Engineer: The target is a YwbE family protein: MSLSRDGTRREDIQPGAHVLIVLKKDQRTGKTTEGFVKDILTRSPRHSRGIKVRLTTMAVGRVQKILPSHPGGSPKAPQPDRGQDST

The starting antibody Fv is: VH: QVQLVQSGAEVKKPGASVKVSCKGSGYTFTDYFMHWVRQAPGQRLEWIGEIDPEDDFIKYNQKFKGRVTLTVDISASTAYMELSSLRSEDTAVYYCARNDQLPDSIVLLIWGQGTLVTVSS VL: DVVMTQSPLSLPVTPGEPASISCRSSQSLLYSNGNNFLNWYLQKPGQSPQLLIYGASTRESGVPDRFSGSGSGTDFTLKISRVEAEDVGVYYCMQSSQLPFTFGQGTKVEIK

Predicted structure:
């Protein structure tokens, strides 16, 4: 079994994941923003444009690629929020 | 021109509920989270929660969990905050604010004019 | 929750004098990318808050250069080099590094 790395499946993404996202303002150009997942904002198991996440920098966008794990040295991420899911 | 326009002042009795509206114009409503903040007289600003109009994501300040409900009506470009079981301590000005990503920070950039909610017996 | 503490809470100023406001956070607001998630707002009498400074030191568009922000980590300062009558109001620091967003108590700047 291979994991999808295109970020369209919620189950492939966990807090702390290293990802490339597309911010809403960058959707036309496809410019990506690299970071680490803080919150997973899409409740559906799948989204064709990518699962929406909040990065540890608080930036929000849809995952385009899940990057390989880094050995040590990653920036410290804030703890994931324990807030409510969306209604 | 980007603006947020809120519903008018409300006077409520303890135990009632209030629902404040916030209409956005001049931008694509679904592109930004809407946040809610309140300010009791002479006190600091206090964050209530956020809602993503595009997806089904809402987060509340734990202080208000169980009493606050955030919703949106995308077709009207309007966000709503409902606060139930009102107490006198809930007397405050309630603001909606658009969350913006700036180069060096995340901010509440565009604010509504505020809605005074007075809770008195 | 990240606790934000401002001092002073009241700051009467003669027009033309400098003003300095301190803000301290209970946790570091500095991220590995060099950004400090500390923002300054001014609430003029009868108005909504307006953004002055973001990222500790970057002025928002249209904010006069007499306003400057500095600091990093847990200690931050807002300075007004020469206070003008239009600068009266309550100044708040706000952290946006995590939810809930939290604000300082406010510093009321007024003409004496």
């Amino acid at each position: 079994m291979s994991l999808s790395r295109d970020g369209t499946r919620r189950e492939d993404i966990q807090p702390g994941a290293h990802v490339l996202i597309v911010l809403k303002k960058d959707q036309r150009t496809g410019k990506t923003t690299e970071g680490f997942v803080k919150d997973i904002l899409t409740r559906s198991p799948r989204h064709s444009r990518g699962i929406k996440v909040r990065l540890t920098t608080m930036a929000v966008g849809r995952v385009q690629k899940i990057l390989p794990s880094h050995p040590g040295g990653s920036p410290k991420a804030p703890q994931p929020d324990r807030g409510q899911d969306s209604t | 021109q980007v603006q947020l326009v809120q519903s008018g002042a409300e006077v409520k009795k303890p135990g009632a509920s209030v629902k404040v509206s916030c209409k956005g114009s001049g931008y694509t409503f679904t592109d930004y989270f809407m946040h809610w903040v309140r300010q009791a007289p002479g006190q600091r600003l206090e964050w209530i929660g956020e809602i993503d109009p595009e997806d089904d994501f809402i987060k509340y300040n734990q202080k208000f969990k169980g009493r606050v409900t955030l919703t949106v009506d995308i077709s009207a470009s309007t966000a709503y905050m409902e606060l139930s079981s009102l107490r006198s301590e809930d007397t405050a000005v309630y603001y909606c604010a658009r969350n913006d990503q700036l180069p060096d920070s995340i901010v509440l950039l565009i604010w509504g004019q505020g809605t005074l909610v007075t809770v008195s017996s | 929750d990240v606790v934000m503490t401002q001092s002073p809470l009241s700051l009467p100023v003669t027009p033309g004098e400098p003003a300095s406001i301190s803000c301290r956070s209970s946790q570091s607001l500095l991220y590995s990318n060099g950004n400090n998630f500390l923002n300054w707002y001014l609430q003029k009498p009868g108005q909504s808050p307006q953004l002055l400074i973001y990222g500790a030191s970057t002025r928002e568009s249209g904010v006069p250069d007499r306003f400057s922000g500095s600091g990093s980590g847990t200690d931050f300062t807002l300075k007004i080099s020469r206070v003008e009558a239009e600068d009266v109001g309550v100044y708040y620091c706000m952290q946006s590094s995590q939810l809930p967003f939290t604000f300082g108590q406010g510093t009321k700047v007024e003409i004496k």

Analyst: Every structure and change in binding discussed here is a computational prediction, not an observation.

Engineer: Numbering sequentially along each chain, what does D to K at heavy-chain position 55 do?

Analyst: This CDR-H2 aspartate forms a salt bridge with target R62. By the model, the mutant is far less likely to bind than the starting design. No reliable pose emerges, plausibly because lysine brings a positive charge toward target R62 and K52.

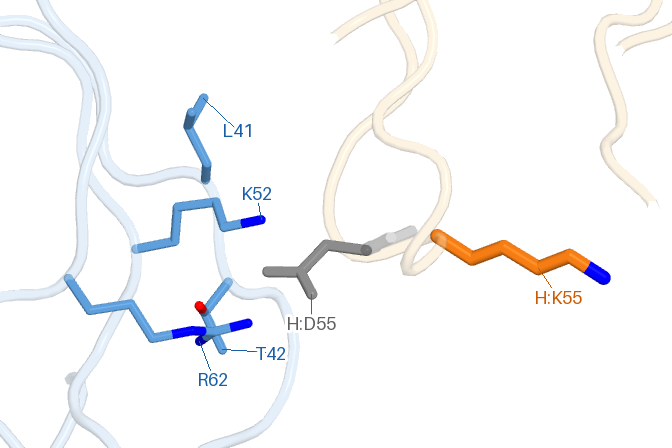
Heavy-chain D to K at position 55, with the old side chain gray, the new one orange, and target L41, T42, K52 and R62 blue. In every panel, a dashed line is a polar contact in that particular model; the discussion ignores those that don't recur across predictions.

Engineer: And K to Q at heavy-chain position 59?

Analyst: This CDR-H2 lysine has no consistent target contact in the starting design. Predicted binding becomes much less likely, and the antibody's placement is uncertain. The starting contacts don't explain this, though the charge may complement nearby target D39.

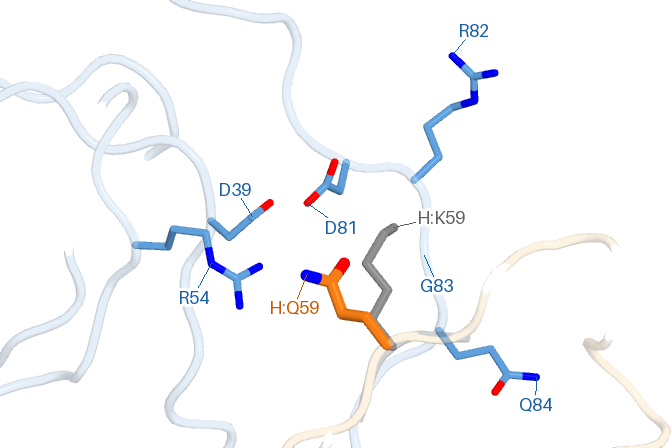
Heavy-chain K to Q at position 59, overlaid on the earlier pose near target D39 and R54.

Engineer: What about Q to M at heavy-chain position 101?

Analyst: The glutamine, in CDR-H3, rests against target A59. The model makes this mutant far less likely to bind and cannot settle on a pose. Methionine has similar reach, which suggests that the polar amide matters.

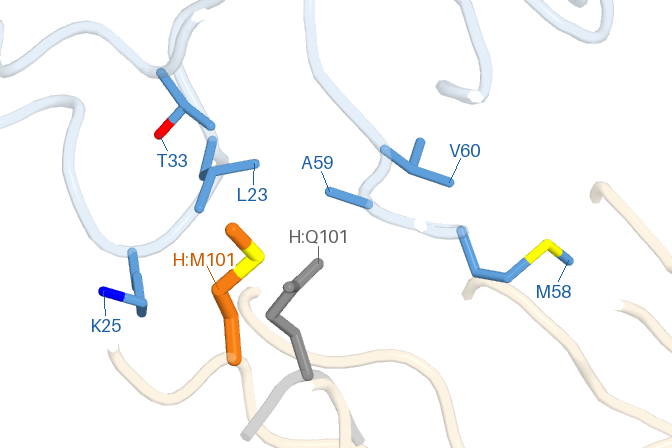
Heavy-chain Q to M at position 101, with target M58, A59 and V60.

Engineer: How does Y to Q at light-chain position 31 fare?

Analyst: This CDR-L1 tyrosine lies against target T56 and T57 and hydrogen-bonds to the T56 backbone. The mutant is more likely to bind, by the model, and becomes the current lead. Glutamine only grazes T56, while heavy-chain Q101 gains packing against target V60. The local contacts don't explain the gain; removing the ring may let other loops settle better.

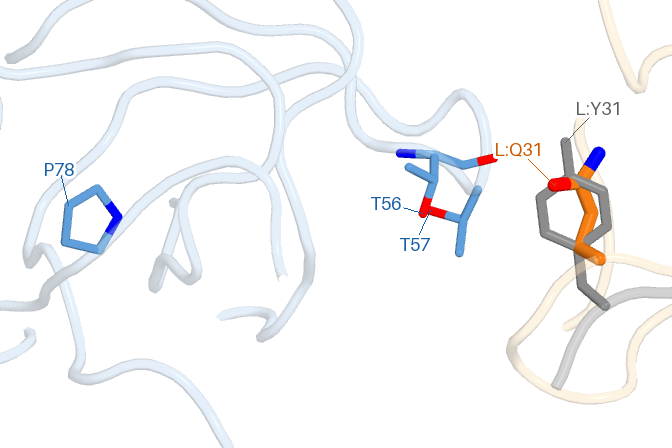
Light-chain Y to Q at position 31, with target T56, T57 and P78.

Engineer: What happens with S to D at light-chain position 32?

Analyst: This CDR-L1 serine makes no lasting target contact. The predicted likelihood of binding is about unchanged, so serine stays. Aspartate brushes target P78, and heavy-chain Q101 loses its packing against target V60. The added charge seems to find no useful partner.

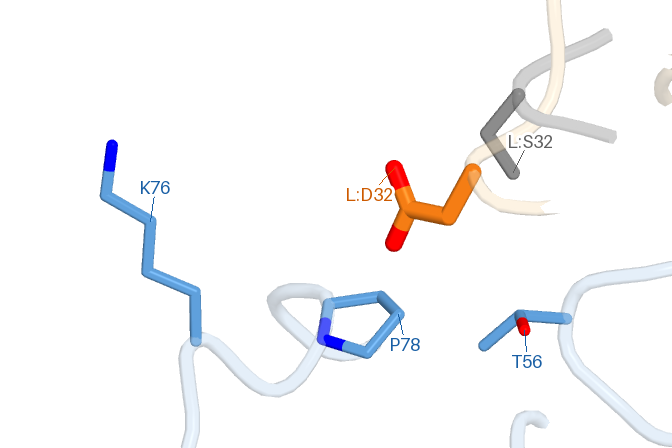
Light-chain S to D at position 32, with target T56, K76 and P78.

Engineer: And Q to F at heavy-chain position 101?

Analyst: In the current lead, this glutamine sits against target A59 and V60 and hydrogen-bonds to the V60 backbone. With phenylalanine, the model finds binding far less likely. There is no dependable pose; the ring cannot make that side-chain hydrogen bond and may crowd the site.

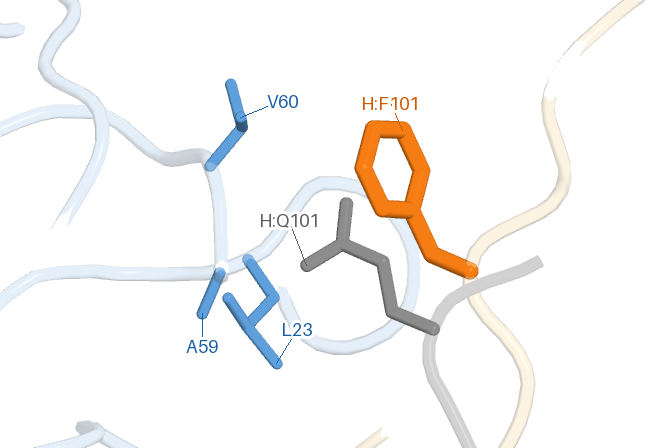
Heavy-chain Q to F at position 101, with target L23, A59 and V60.

Engineer: What about Q to T at that same heavy-chain position?

Analyst: This again replaces the glutamine touching target A59 and V60. The mutant is predicted to be less likely to bind. Threonine holds no stable contact, probably being too short, and the pose shifts. Target K24 trades heavy-chain T30, F33 and D52 for packing and a salt bridge with heavy-chain D31, while F33 moves onto target L41.

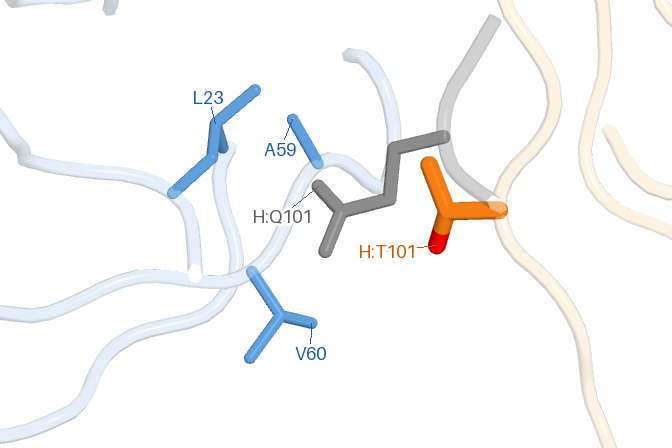
Heavy-chain Q to T at position 101, with target L23, A59 and V60.

Engineer: What does D to Y at heavy-chain position 55 give?

Analyst: The current lead's aspartate forms salt bridges with target K52 and R62. The model rates the mutant more likely to bind, so it becomes the current lead, retaining light-chain Q31. Tyrosine packs against target L41, T42 and K52, hydrogen-bonds to T42 and R62, and makes a backbone hydrogen bond with R43. This mix apparently outweighs the lost salt bridges.

The pose also shifts, with the same exchange of contacts around target K24 and L41 as in the threonine mutant, so that exchange alone is unlikely to explain the gain.

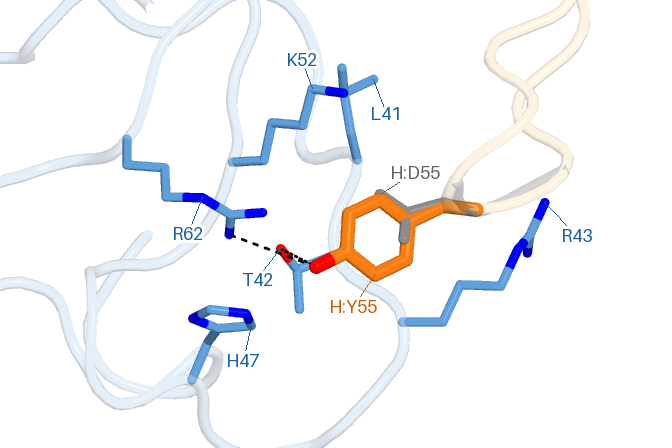
Heavy-chain D to Y at position 55, with the old binder overlaid on the new pose near target L41, T42, R43, K52 and R62.

Engineer: How about Q to N at light-chain position 31?

Analyst: The glutamine lightly touches target T56 and T57. Shortening it makes binding far less likely in the model, leaving no trustworthy pose. Such faint contacts don't account for so large a drop, although the amide's reach may matter.

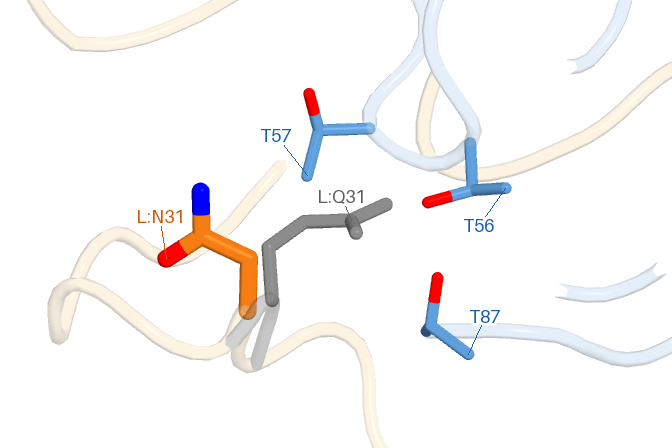
Light-chain Q to N at position 31, overlaid on the earlier pose near target T56 and T57.

Engineer: And F to L at light-chain position 101?

Analyst: This CDR-L3 phenylalanine presses against target M58. The predicted chance of binding falls sharply, and the pose is unresolved. Leucine is also hydrophobic, but probably cannot replace the broad ring surface against methionine.

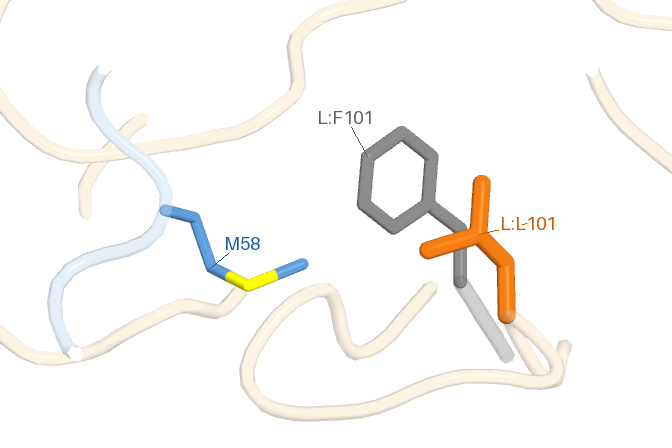
Light-chain F to L at position 101, with target M58.

Engineer: What comes of L to V at light-chain position 99?

Analyst: This leucine, also in CDR-L3, contacts target M58 too. By the model, the mutant is much less likely to bind. Valine only skims target R54 and M58, suggesting that it is too short to preserve the packing.

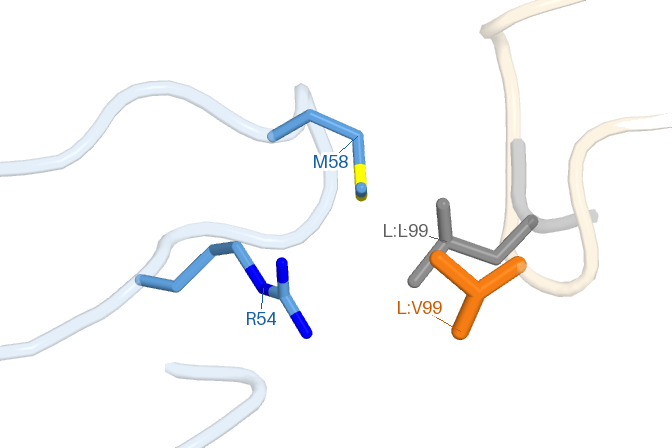
Light-chain L to V at position 99, with target R54 and M58.

Engineer: What about Q to N at heavy-chain position 101?

Analyst: The glutamine still touches target A59 and V60 and bonds to the V60 backbone. Binding is far less likely, the model predicts, with no convincing pose. Asparagine keeps the amide but is one carbon shorter. Together, the replacements here suggest that both length and hydrogen bonding are needed.

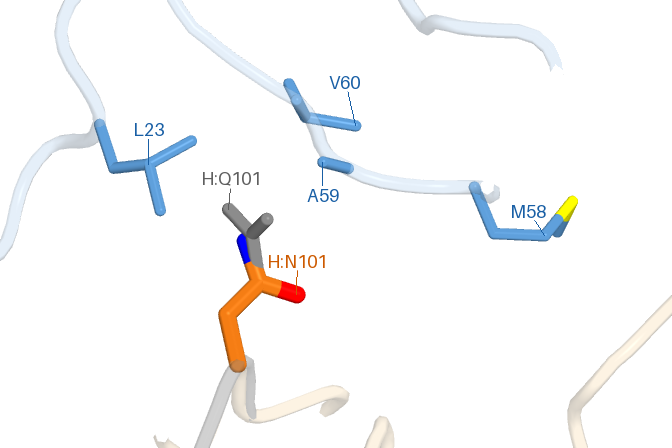
Heavy-chain Q to N at position 101, overlaid on the earlier pose near target A59 and V60.

Engineer: How does S to I at light-chain position 97 do?

Analyst: This CDR-L3 serine has only marginal contact with target M58. The mutant comes out far less likely to bind in the model. Isoleucine also just brushes M58, and the pose shifts. Its branched bulk may disturb the loop, but the contacts give no clear cause.

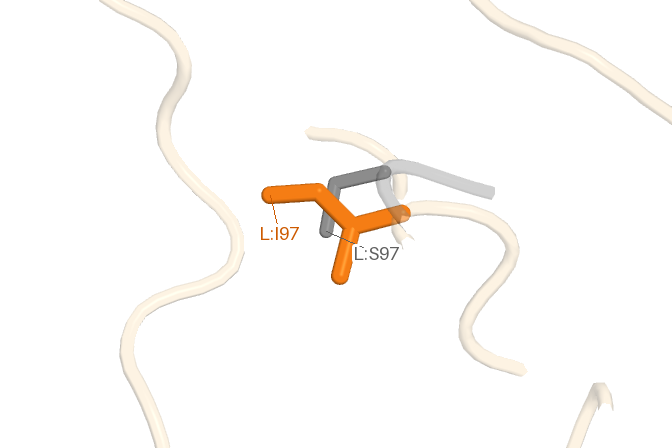
Light-chain S to I at position 97, with no target residue close enough to draw.

Engineer: And F to Y at light-chain position 37?

Analyst: This CDR-L1 phenylalanine just reaches target T57. The replacement makes predicted binding more likely and is carried into the current lead. Tyrosine packs against T57 and hydrogen-bonds to its backbone, while light-chain N33 also settles against T57. The added hydroxyl probably anchors a ring that was only loosely engaged.

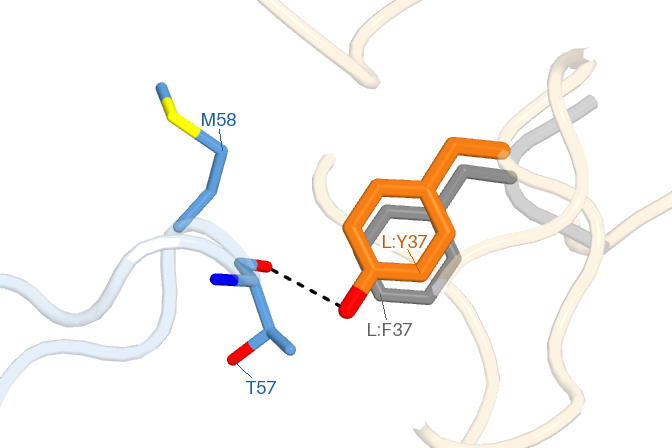
Light-chain F to Y at position 37, with target T57 and M58.

Engineer: What does F to K at heavy-chain position 57 do?

Analyst: This CDR-H2 ring lies across target D39 and L41. The model judges the mutant far less likely to bind and cannot place it reliably. Lysine could in principle pair with D39, but losing the ring's packing probably costs more.

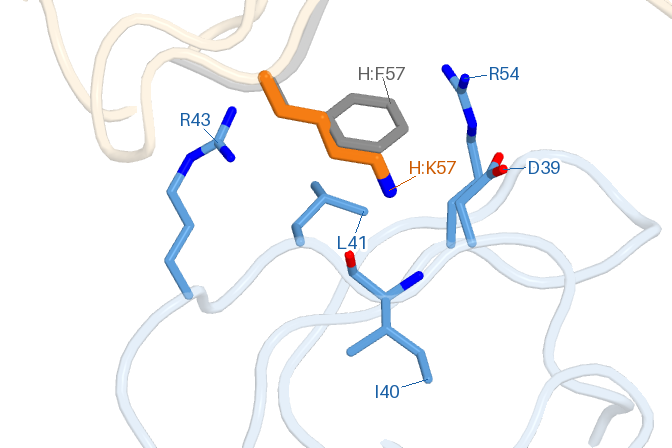
Heavy-chain F to K at position 57, overlaid on the earlier pose near target D39, L41, R43 and R54.

Engineer: Which design is best overall?

Analyst: It combines light-chain Y to Q at position 31, heavy-chain D to Y at position 55 and light-chain F to Y at position 37. By the model, it is far more likely to bind than the starting design, and its interface is confidently predicted. Its sequence is: VH: QVQLVQSGAEVKKPGASVKVSCKGSGYTFTDYFMHWVRQAPGQRLEWIGEIDPEYDFIKYNQKFKGRVTLTVDISASTAYMELSSLRSEDTAVYYCARNDQLPDSIVLLIWGQGTLVTVSS VL: DVVMTQSPLSLPVTPGEPASISCRSSQSLLQSNGNNYLNWYLQKPGQSPQLLIYGASTRESGVPDRFSGSGSGTDFTLKISRVEAEDVGVYYCMQSSQLPFTFGQGTKVEIK

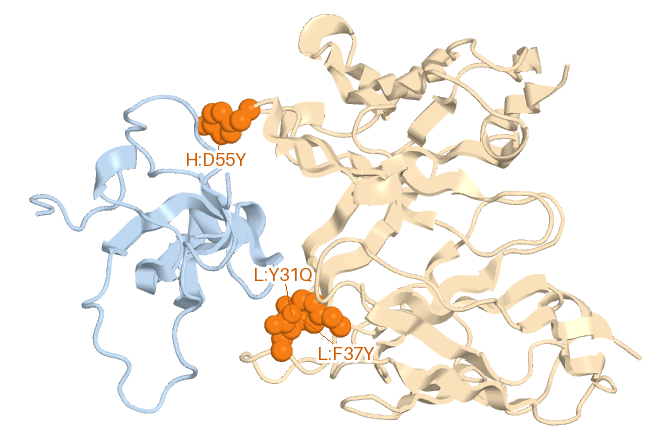
The final complex, with the target pale blue, the binder pale orange and side chains that differ from the start as orange spheres.

Engineer: What does this target want from a binder?

Analyst: The predictions favor complementary charges around aromatic packing. Heavy-chain D31 pairs with target K24, heavy-chain E50 with target R54, and heavy-chain D52 and E54 with target K52, with E54 also reaching target R62. In the final design, heavy-chain K59 pairs with target D39. The rings of heavy-chain F33, Y55 and F57 cover target L41.

Target M58 favors sizeable hydrophobic partners: light-chain L99 and F101 and heavy-chain I106. The nearby backbone suits polar groups with enough reach, namely heavy-chain Q101 for target V60 and light-chain Y37 for target T57. At light-chain position 31, glutamine is favored over tyrosine and asparagine.

The predictions argue against lysine at heavy-chain positions 55 or 57, neutralizing heavy-chain K59, shrinking the side chains around target M58, adding bulk at light-chain position 97, and giving up either the length or the amide of heavy-chain Q101.